# A minibinder for a Thermofilum GINS family protein

The target is a DNA replication complex GINS family protein from Thermofilum.

Target sequence: MSTDLPAKVYNVFKRELTEINLQTLEPEFYQTVLKAIEELKKDSQIRITVLQTIRILFLIRLKKEIDLIIRGEMDKLRELPPEEKEIIDKILSTMSQREGGRPPVQPSELQETSKPIKEVKEKQKEAPKKMEMSLVTFLEPYSMILDKDFRGGPYNKGDTAHIPKRLAIELEKKGVVEIIEITSE

Starting binder: NLLEFVEEEYERVRESGGVSERTLLEELSAYLAYFVSRYGPDSDDAEELAQELLSEIAYHADLFFSQ

Computed backbone of the complex, before any changes:
């Protein structure tokens, strides 16, 4: 196994975790990593750590890829690793089977501004830890929030989300969000 | 040595950042629900479809990266 592989995996992971946009990843990345760790014992801490890292990396990247599909930026989904492309193809084929929606033409200006999506089911799950939350609108794109008791994002300009009040205040001071305060529950 | 450094840095990020598969799957669930609501039917089928897509993601993560 290359002595640089764990460092490479860590750097890829860190960049993907901290950057809001989908990062370029060589198509054979996962296969290269999996092949390299085959030489390690199955109970090796390095092997376990690397596997967990690329598993998390895979999920982070899929979230960004789904966001790109939602935005209609399909040209940014080129050269994906096969593992990610397989999932993306499945998602896209599901849309083809369900012809109820329009193709990714920008939704008509008619009903789209009246969608109450941002207030639907804002609390459909129990939060694991109690903390004060604020409803905000993002004024610019923002990367994943990796707080101790809260994870969210990445967010788009115009997204509405509940985030911890302390973070909302910090981000408002930086001009990143606008607090939609009147609901202080 | 480099391997020890990388392992320690990785563990620090995991502990301090709190990134976990559960949290990511919860976030993916929200993204898929939004995706389906925008491009799919606007009925109860949308939630079922989003759940199906989430299950596909979890299945493939297990398939590709299981120990």
């Amino acid at each position: 196994m290359s002595t640089d592989l764990p460092a490479k995996v860590y750097n890829v992971f860190k960049r993907e975790l901290t950057e809001i946009n989908l990062q370029t990843l060589e198509p054979e990345f996962y296969q290269t990593v999996l092949k390299a760790i085959e030489e390690l014992k199955k109970d090796s801490q390095i092997r376990i750590t690397v596997l967990q890292t690329i598993r998390i990396l895979f999920l982070i990247r899929l979230k960004k890829e789904i966001d790109l599909i939602i935005r209609g930026e399909m040209d940014k989904l080129r050269e994906l690793p096969p593992e990610e492309k397989e999932i993306i193809d499945k998602i896209l084929s599901t849309m083809s089977q369900r012809e109820g929606g329009r193709p990714p033409v920008q939704p008509s200006e008619l009903q789209e501004t009246s969608k109450p999506i941002k207030e639907v089911k804002e609390k459909q799950k129990e939060a694991p830890k109690k903390m004060e939350m604020s409803l905000v609108t993002f004024l610019e794109p923002y990367s994943m929030i990796l707080d101790k008791d809260f994870r969210g994002g990445p967010y788009n300009k115009g997204d509405t989300a509940h985030i911890p009040k302390r973070l909302a205040i910090e981000l408002e001071k930086k001009g990143v969000v606008e607090i939609i305060e009147i609901t202080s529950e | 040595n480099l391997l020890e450094f990388v392992e320690e840095e990785y563990e620090r990020v995991r502990e301090s950042g709190g990134v976990s598969e559960r949290t990511l799957l919860e976030e993916l669930s929200a993204y898929l629900a939004y995706f389906v609501s925008r491009y799919g039917p606007d009925s109860d089928d949308a939630e079922e479809l989003a759940q199906e897509l989430l299950s596909e993601i979890a299945y493939h993560a297990d398939l590709f990266f299981s120990q």

All structures and binding outcomes described here are computed predictions, not measurements.

## Target Arg55 and its surroundings

Trial 1 changes binder glutamate 21 to leucine, and predicted affinity falls sharply against the starting design. Glu21, in the binder's second helix, forms a salt bridge with target Arg55 and lies against target Leu59. With leucine, the binder cannot be placed reliably. Leucine offers nonpolar surface but no charge, so the missing ion pair is a likely cause.

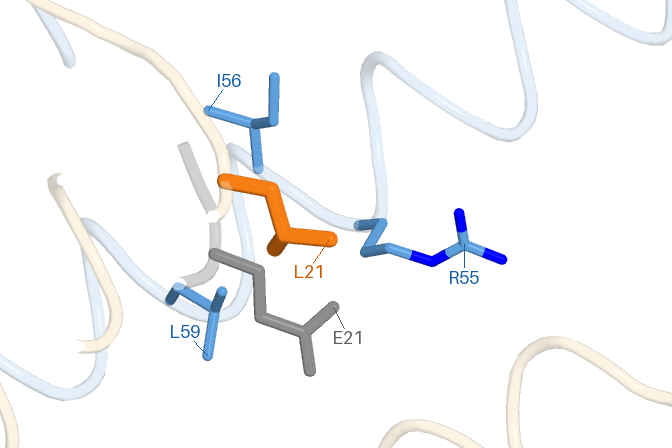
Glutamate 21 to leucine beside target Arg55, Ile56 and Leu59, with the old side chain gray, the new one orange and target residues blue. Throughout, dashed lines are the polar contacts of just the one model drawn; the text goes by what most predictions agree on, which may be fewer bonds.

In trial 2, binder aspartate 62 to lysine is predicted to be deleterious. Asp62 makes its own salt bridge with target Arg55, from the third helix. Lysine finds no lasting partner, and the hydrogen bond from the binder's Ala61 backbone to that arginine also disappears. A positive charge here probably disturbs the arginine's other interactions.

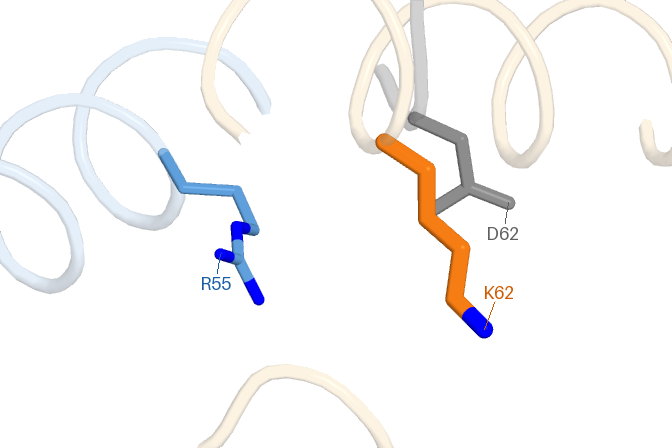
Aspartate 62 to lysine, with target Arg55.

Trial 3 combines tyrosine 10 to methionine, leucine 24 to tyrosine and aspartate 62 to tryptophan, and the variant is predicted to bind far worse. Beforehand, binder Tyr10 in the first helix meets target Phe13 and Thr53, binder Leu24 in the second rests on target Ile56, Leu59 and Ile60, and binder Asp62 pairs with target Arg55. No dependable model of the new complex emerges, and the effect cannot be assigned to one mutation.

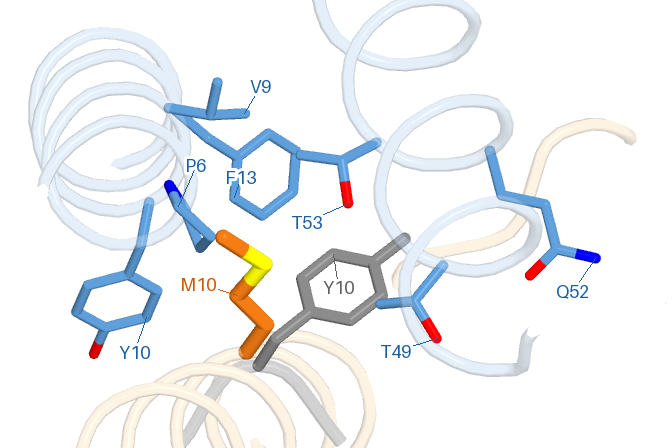
Tyrosine 10 to methionine, laid onto the earlier pose near target Tyr10, Phe13 and Thr53.

## Along the second and third helices

Binder glutamate 56 to lysine, in trial 4, is predicted to be neutral. This third-helix glutamate lies against target Lys90, whereas its replacement only grazes target Ile87. Tolerance of a charge reversal suggests that the original contact contributes little. The mutation is not kept.

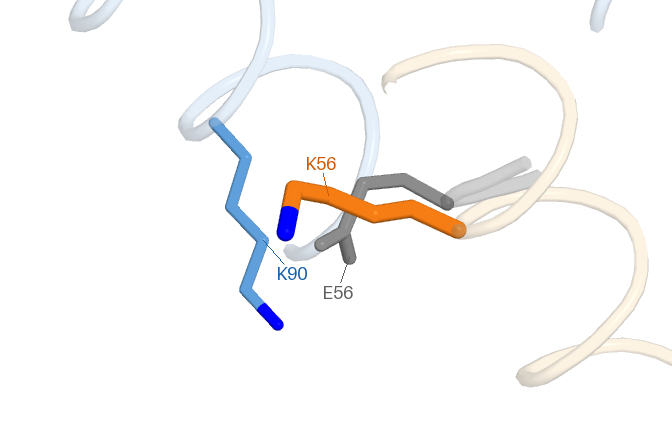
Glutamate 56 to lysine, with target Lys90.

Trial 5 changes leucine 28 to tryptophan, phenylalanine 35 to threonine and glutamine 67 to tryptophan, a set computed to be strongly unfavorable. In the binder's second helix, Leu28 sits against target Leu59, Leu62 and Lys63, while Phe35 covers target Ile69, Ile70, Ile91 and Met95. The binder's terminal Gln67 touches target Leu51. The variant has no well-defined placement. Crowding at 28 and lost nonpolar surface at 35 are both plausible, but neither is tested alone.

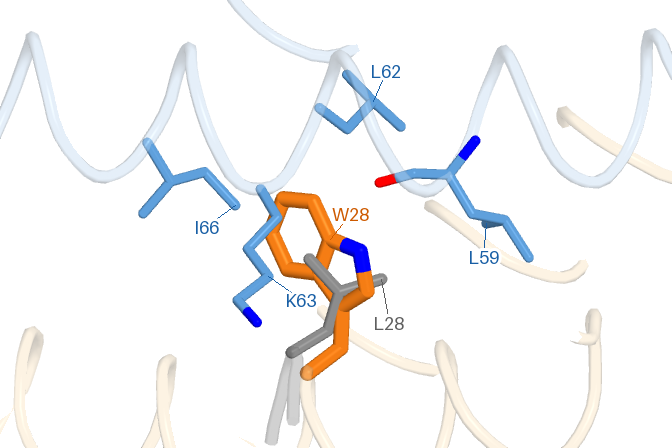
Leucine 28 to tryptophan, laid onto the earlier pose among target Leu59, Leu62, Lys63 and Ile66.

With isoleucine 57 to valine in trial 6, predicted affinity rises. Both side chains reach from the binder's third helix to target Leu62 and Ile87, so valine preserves the hydrophobic contact with one carbon fewer. Elsewhere, binder Val19 gains target Ile60 and binder Leu2 leaves target Ala7. The smaller residue may let the helices settle more comfortably, though the contacts do not establish this. The Val57 variant becomes the working design.

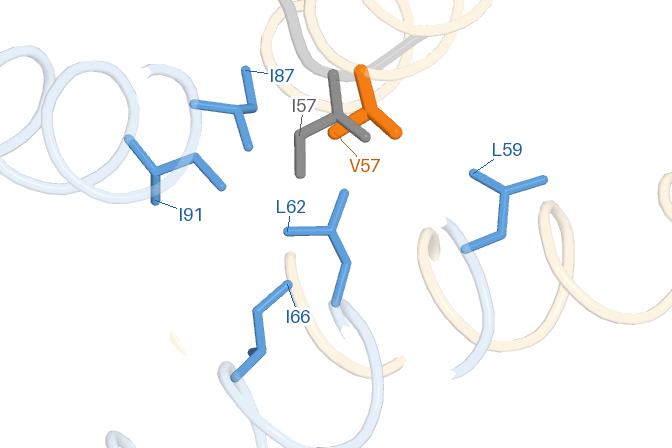
Isoleucine 57 to valine, with target Leu59, Leu62, Ile66, Ile87 and Ile91.

## Loops and helix ends

Trial 7 changes proline 41 to glutamate and is predicted to bind worse than the working design. In the loop between the binder's second and third helices, proline only brushes target Arg98, and glutamate makes no persistent contact. Binder Tyr39 loses its hydrogen bond to the backbone of target Ile70, although it gains target Pro103. Proline's rigidity may help hold that neighboring tyrosine in position.

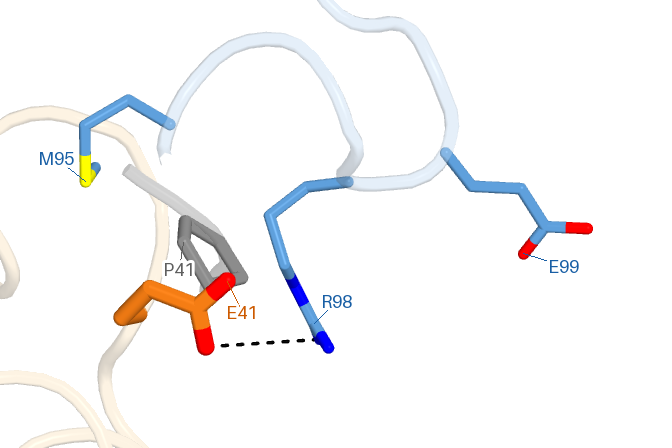
Proline 41 to glutamate, with target Met95, Arg98 and Glu99.

In trial 8, tyrosine 10 to threonine, phenylalanine 64 to arginine and phenylalanine 65 to aspartate together lower predicted affinity greatly. Binder Phe64 normally contacts target Phe58 and Glu83, and binder Phe65 nestles among target Tyr30, Leu34, Ile54, Arg55 and Phe58. Neither charged replacement holds on to the target, while binder residue 10 trades target Phe13 for Thr53. The binder shifts and its Glu21 salt bridge breaks. Removing aromatic cover from a largely nonpolar patch probably contributes, though the mutations cannot be separated.

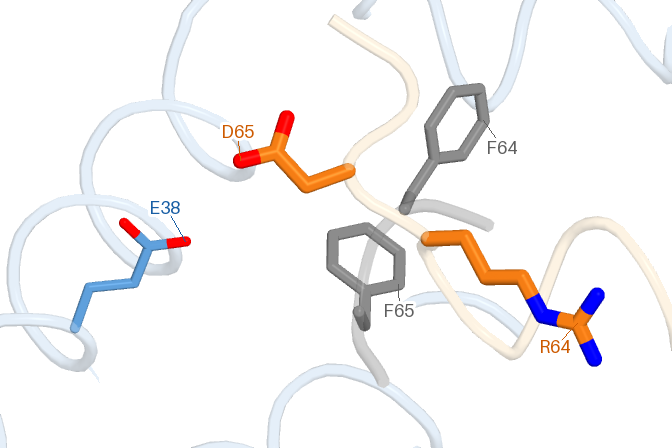
Phenylalanine 65 to aspartate and phenylalanine 64 to arginine near target Glu38, with the old binder laid onto the new pose.

Trial 9, glycine 17 to methionine, leaves predicted affinity about the same. Glycine at the end of the binder's first helix has no regular partner, while methionine reaches target Leu17. Binder Tyr10 also gains target Thr49, but binder Val19 loses target Ile60. The extra nonpolar contact brings no evident net benefit, and glycine stays.

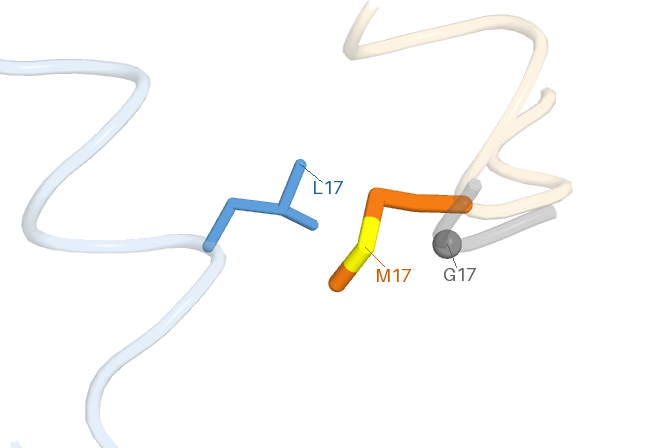
Glycine 17 to methionine beside target Leu17, with the old binder laid onto the new pose.

Arginine 38 to aspartate, in trial 10, is predicted to be strongly deleterious. Neither residue, late in the binder's second helix, contacts the target consistently. Binder Tyr39 again loses its hydrogen bond to target Ile70, and binder Val19 leaves target Ile60. Altered electrostatics or aspartate's weaker preference for helices may matter, but direct contacts do not explain so large an effect.

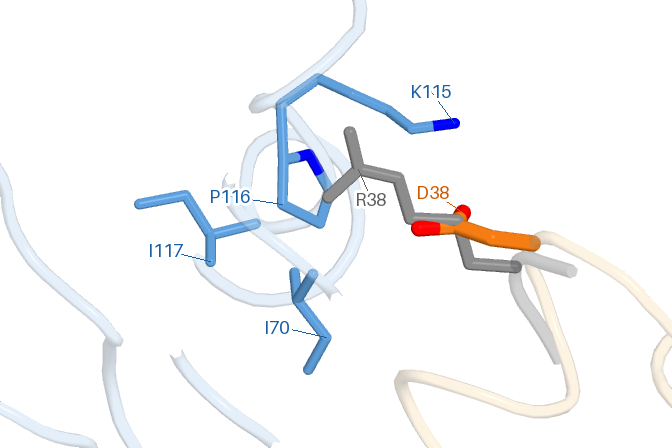
Arginine 38 to aspartate, with target Ile70, Lys115, Pro116 and Ile117.

## The patches at target Leu62 and Leu17

Trial 11 changes binder valine 57 to glutamate, and predicted affinity drops steeply. Valine fits against target Leu62 and Ile87, but with glutamate no trustworthy arrangement of the complex is found. Since isoleucine and valine are both accommodated, the likely difficulty is burying a carboxylate among hydrocarbon side chains.

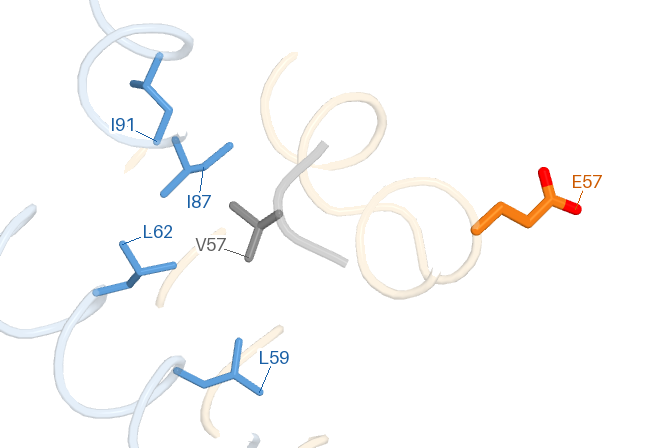
Valine 57 to glutamate, laid onto the earlier pose among target Leu59, Leu62, Ile87 and Ile91.

In trial 12, valine 13 to glutamine is computed to be unfavorable. Either residue touches target Leu17 from the binder's first helix, but a polar amide is presumably a poorer partner for leucine. Farther away, binder Val57 loses target Ile87 while binder Leu2 regains target Ala7.

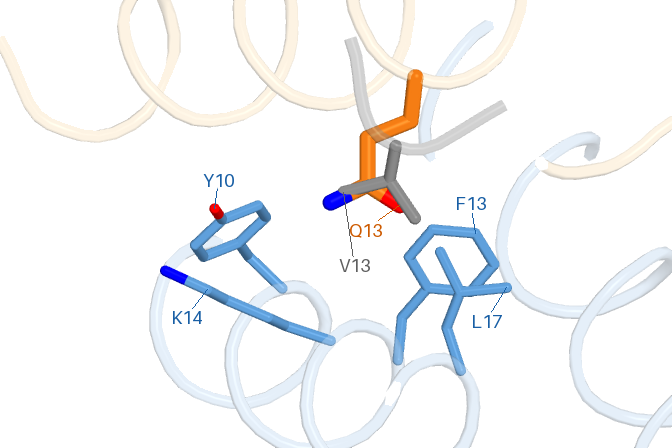
Valine 13 to glutamine, with target Tyr10, Phe13, Lys14 and Leu17.

Trial 13 changes the adjacent arginine 12 to tyrosine, with essentially no change in predicted binding. Neither side chain settles on the target, which probably explains the tolerance. Nearby contacts rearrange, with binder Val13 replacing binder Tyr10 against target Phe13. The working design keeps its arginine.

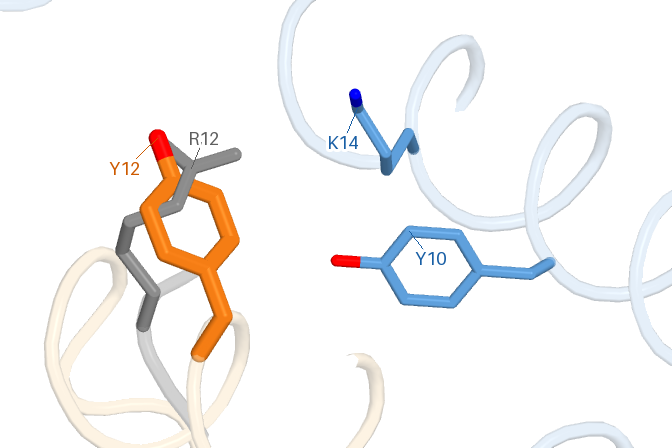
Arginine 12 to tyrosine, with target Tyr10 and Lys14.

## Across the helical face

Trial 14 combines serine 37 to arginine, glutamate 56 to glycine and phenylalanine 64 to tyrosine, and the result is predicted to bind better. Binder residue 37, in the second helix, has no stable contact before or after, and binder Gly56 gives up target Lys90. Binder Tyr64 retains the ring's contacts with target Phe58 and Glu83 and adds a hydrogen bond to target Glu86, which binder His60 no longer touches. A hydroxyl that adds a polar bond while preserving aromatic packing is an attractive explanation, but no variant isolates it. All three mutations join Val57 in the working design.

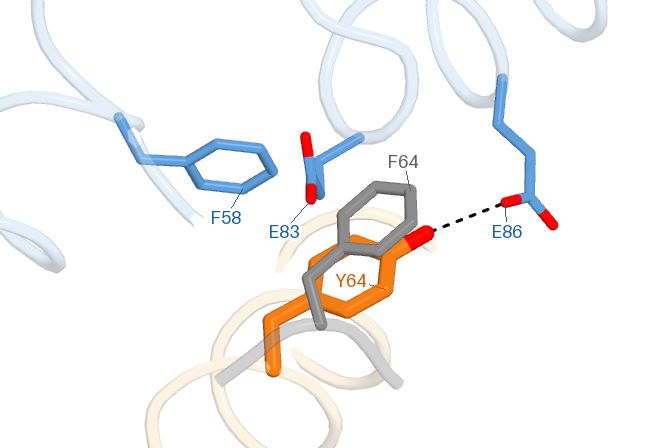
Phenylalanine 64 to tyrosine, with target Phe58, Glu83 and Glu86.

In trial 15, leucine 2 to asparagine, leucine 25 to histidine and alanine 58 to glycine are together predicted to be neutral. Binder residue 2 loses a glancing contact with target Thr3, binder residue 25 leaves target Leu59, and binder Gly58 just reaches target Arg55. The binder moves, so that its Tyr10 hydrogen-bonds to target Asp67 and its Arg14 forms a salt bridge there. These gains may offset the lost packing. The set is not carried forward.

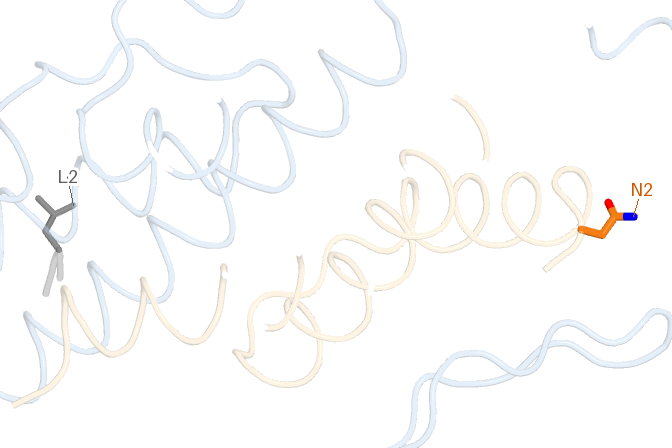
Leucine 2 to asparagine, with the old binder laid onto the new pose and no target residue near enough to draw.

Trial 16 changes glutamate 9 to leucine, tyrosine 10 to methionine and alanine 61 to methionine, and predicted affinity falls. Binder Leu9 keeps target Tyr10 and adds target Phe13 and Thr53, while binder Met10 leaves those aromatic rings for target Thr49. Binder Met61 keeps its backbone hydrogen bond and extends its packing from target Phe58 to Arg55 and Leu59. However, the binder shifts, separating its Leu3 from target Ile46 and its Val6 from target Tyr10. The new nonpolar contacts appear to come at the expense of the existing fit.

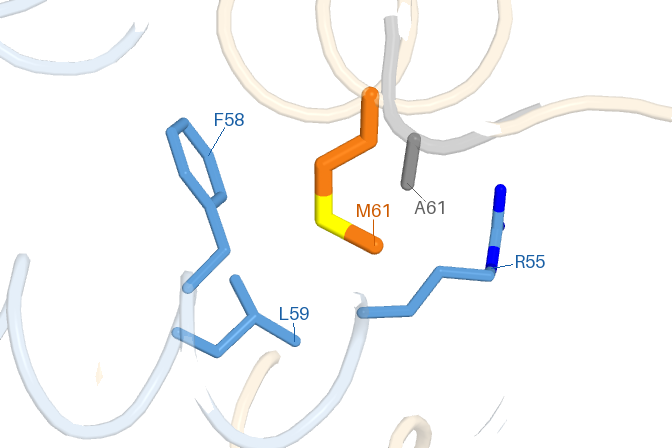
Alanine 61 to methionine, with target Arg55, Phe58 and Leu59.

Leucine 24 to tyrosine, alone in trial 17, is computed to be unfavorable. The ring keeps target Leu59 and Ile60 but exchanges target Ile56 for Lys63. The binder is displaced, and its Tyr31 loses contact with target Met144 and Leu146, including a hydrogen bond to the Met144 backbone. Tyrosine seems too bulky for the space leucine fills, which is also consistent with trial 3.

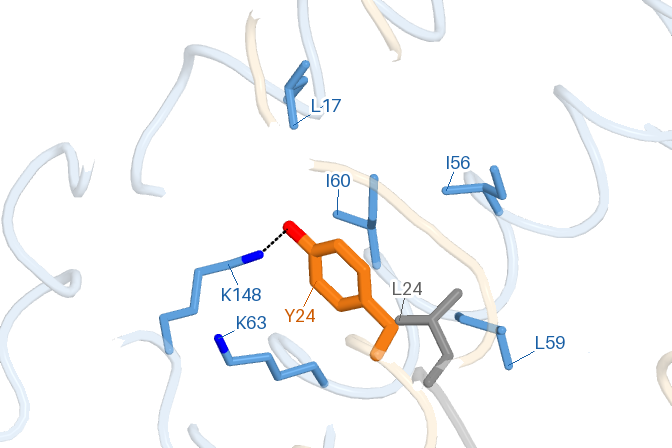
Leucine 24 to tyrosine, with target residues including Ile56, Leu59, Ile60 and Lys63.

Trial 18 brings together glutamate 9 to glutamine, glutamate 21 to asparagine and leucine 32 to methionine, and is predicted to bind much worse. In the working design, Glu9 lies against target Tyr10, Glu21 pairs with target Arg55, and Leu32 meets target Ile66 and Ile91. The variant's position is too uncertain to assign contacts. Losing the charge at 21 echoes trial 1, although the other mutations may contribute.

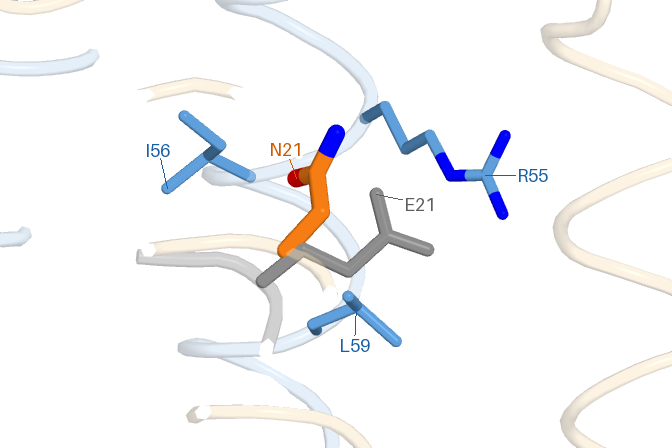
Glutamate 21 to asparagine, with target Arg55, Ile56 and Leu59.

## The interface as a whole

The best design is that of trial 14, carrying serine 37 to arginine, glutamate 56 to glycine, isoleucine 57 to valine and phenylalanine 64 to tyrosine. It is predicted to bind far better than the starting binder, and its interface is modelled with confidence.

Final binder: NLLEFVEEEYERVRESGGVSERTLLEELSAYLAYFVRRYGPDSDDAEELAQELLSGVAYHADLYFSQ

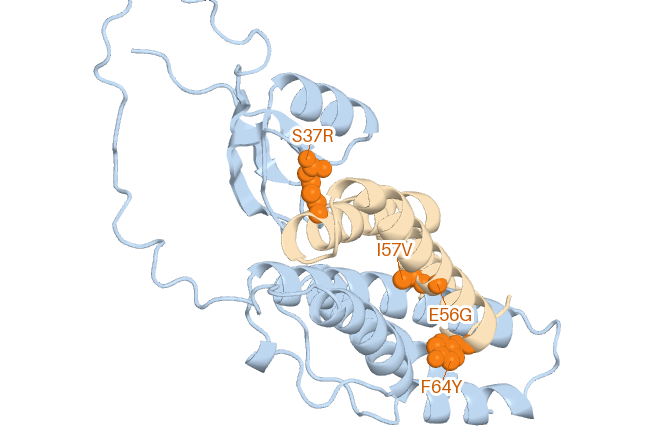
The final complex, with the target pale blue, the binder pale orange and side chains that differ from the start as orange spheres.

The predictions favor acidic side chains at binder positions 21 and 62, both paired with target Arg55. Beside them, they favor closely fitted aliphatic residues: leucine at 24 against target Ile56, Leu59 and Ile60, valine at 57 against target Leu62, and valine at 13 against target Leu17.

Aromatic residues flank this center. At one end, binder Tyr64 and Phe65 cover the patch around target Phe58, with the tyrosine also bonding to target Glu86. Toward the other, binder Leu28 and Leu32, together with Tyr31, Phe35 and Tyr39, follow the target surface out to Ile70 and Met95. Support for these residues comes from modelled contacts and, for some, combined mutations, so their individual worth is less certain.

The predictions disfavor removing the acids around target Arg55, placing a charge at binder position 57, or putting tyrosine at 24 or glutamine at 13. Charged replacements at 64 and 65 are also suspect. Binder Arg38 and Pro41 are preferred to the acidic residues tried there despite little direct contact, whereas positions 12, 17 and 56 tolerate the changes tested. Added contact alone does not reliably raise predicted affinity for this target, which appears to favor matched charge and side chains sized to their sites.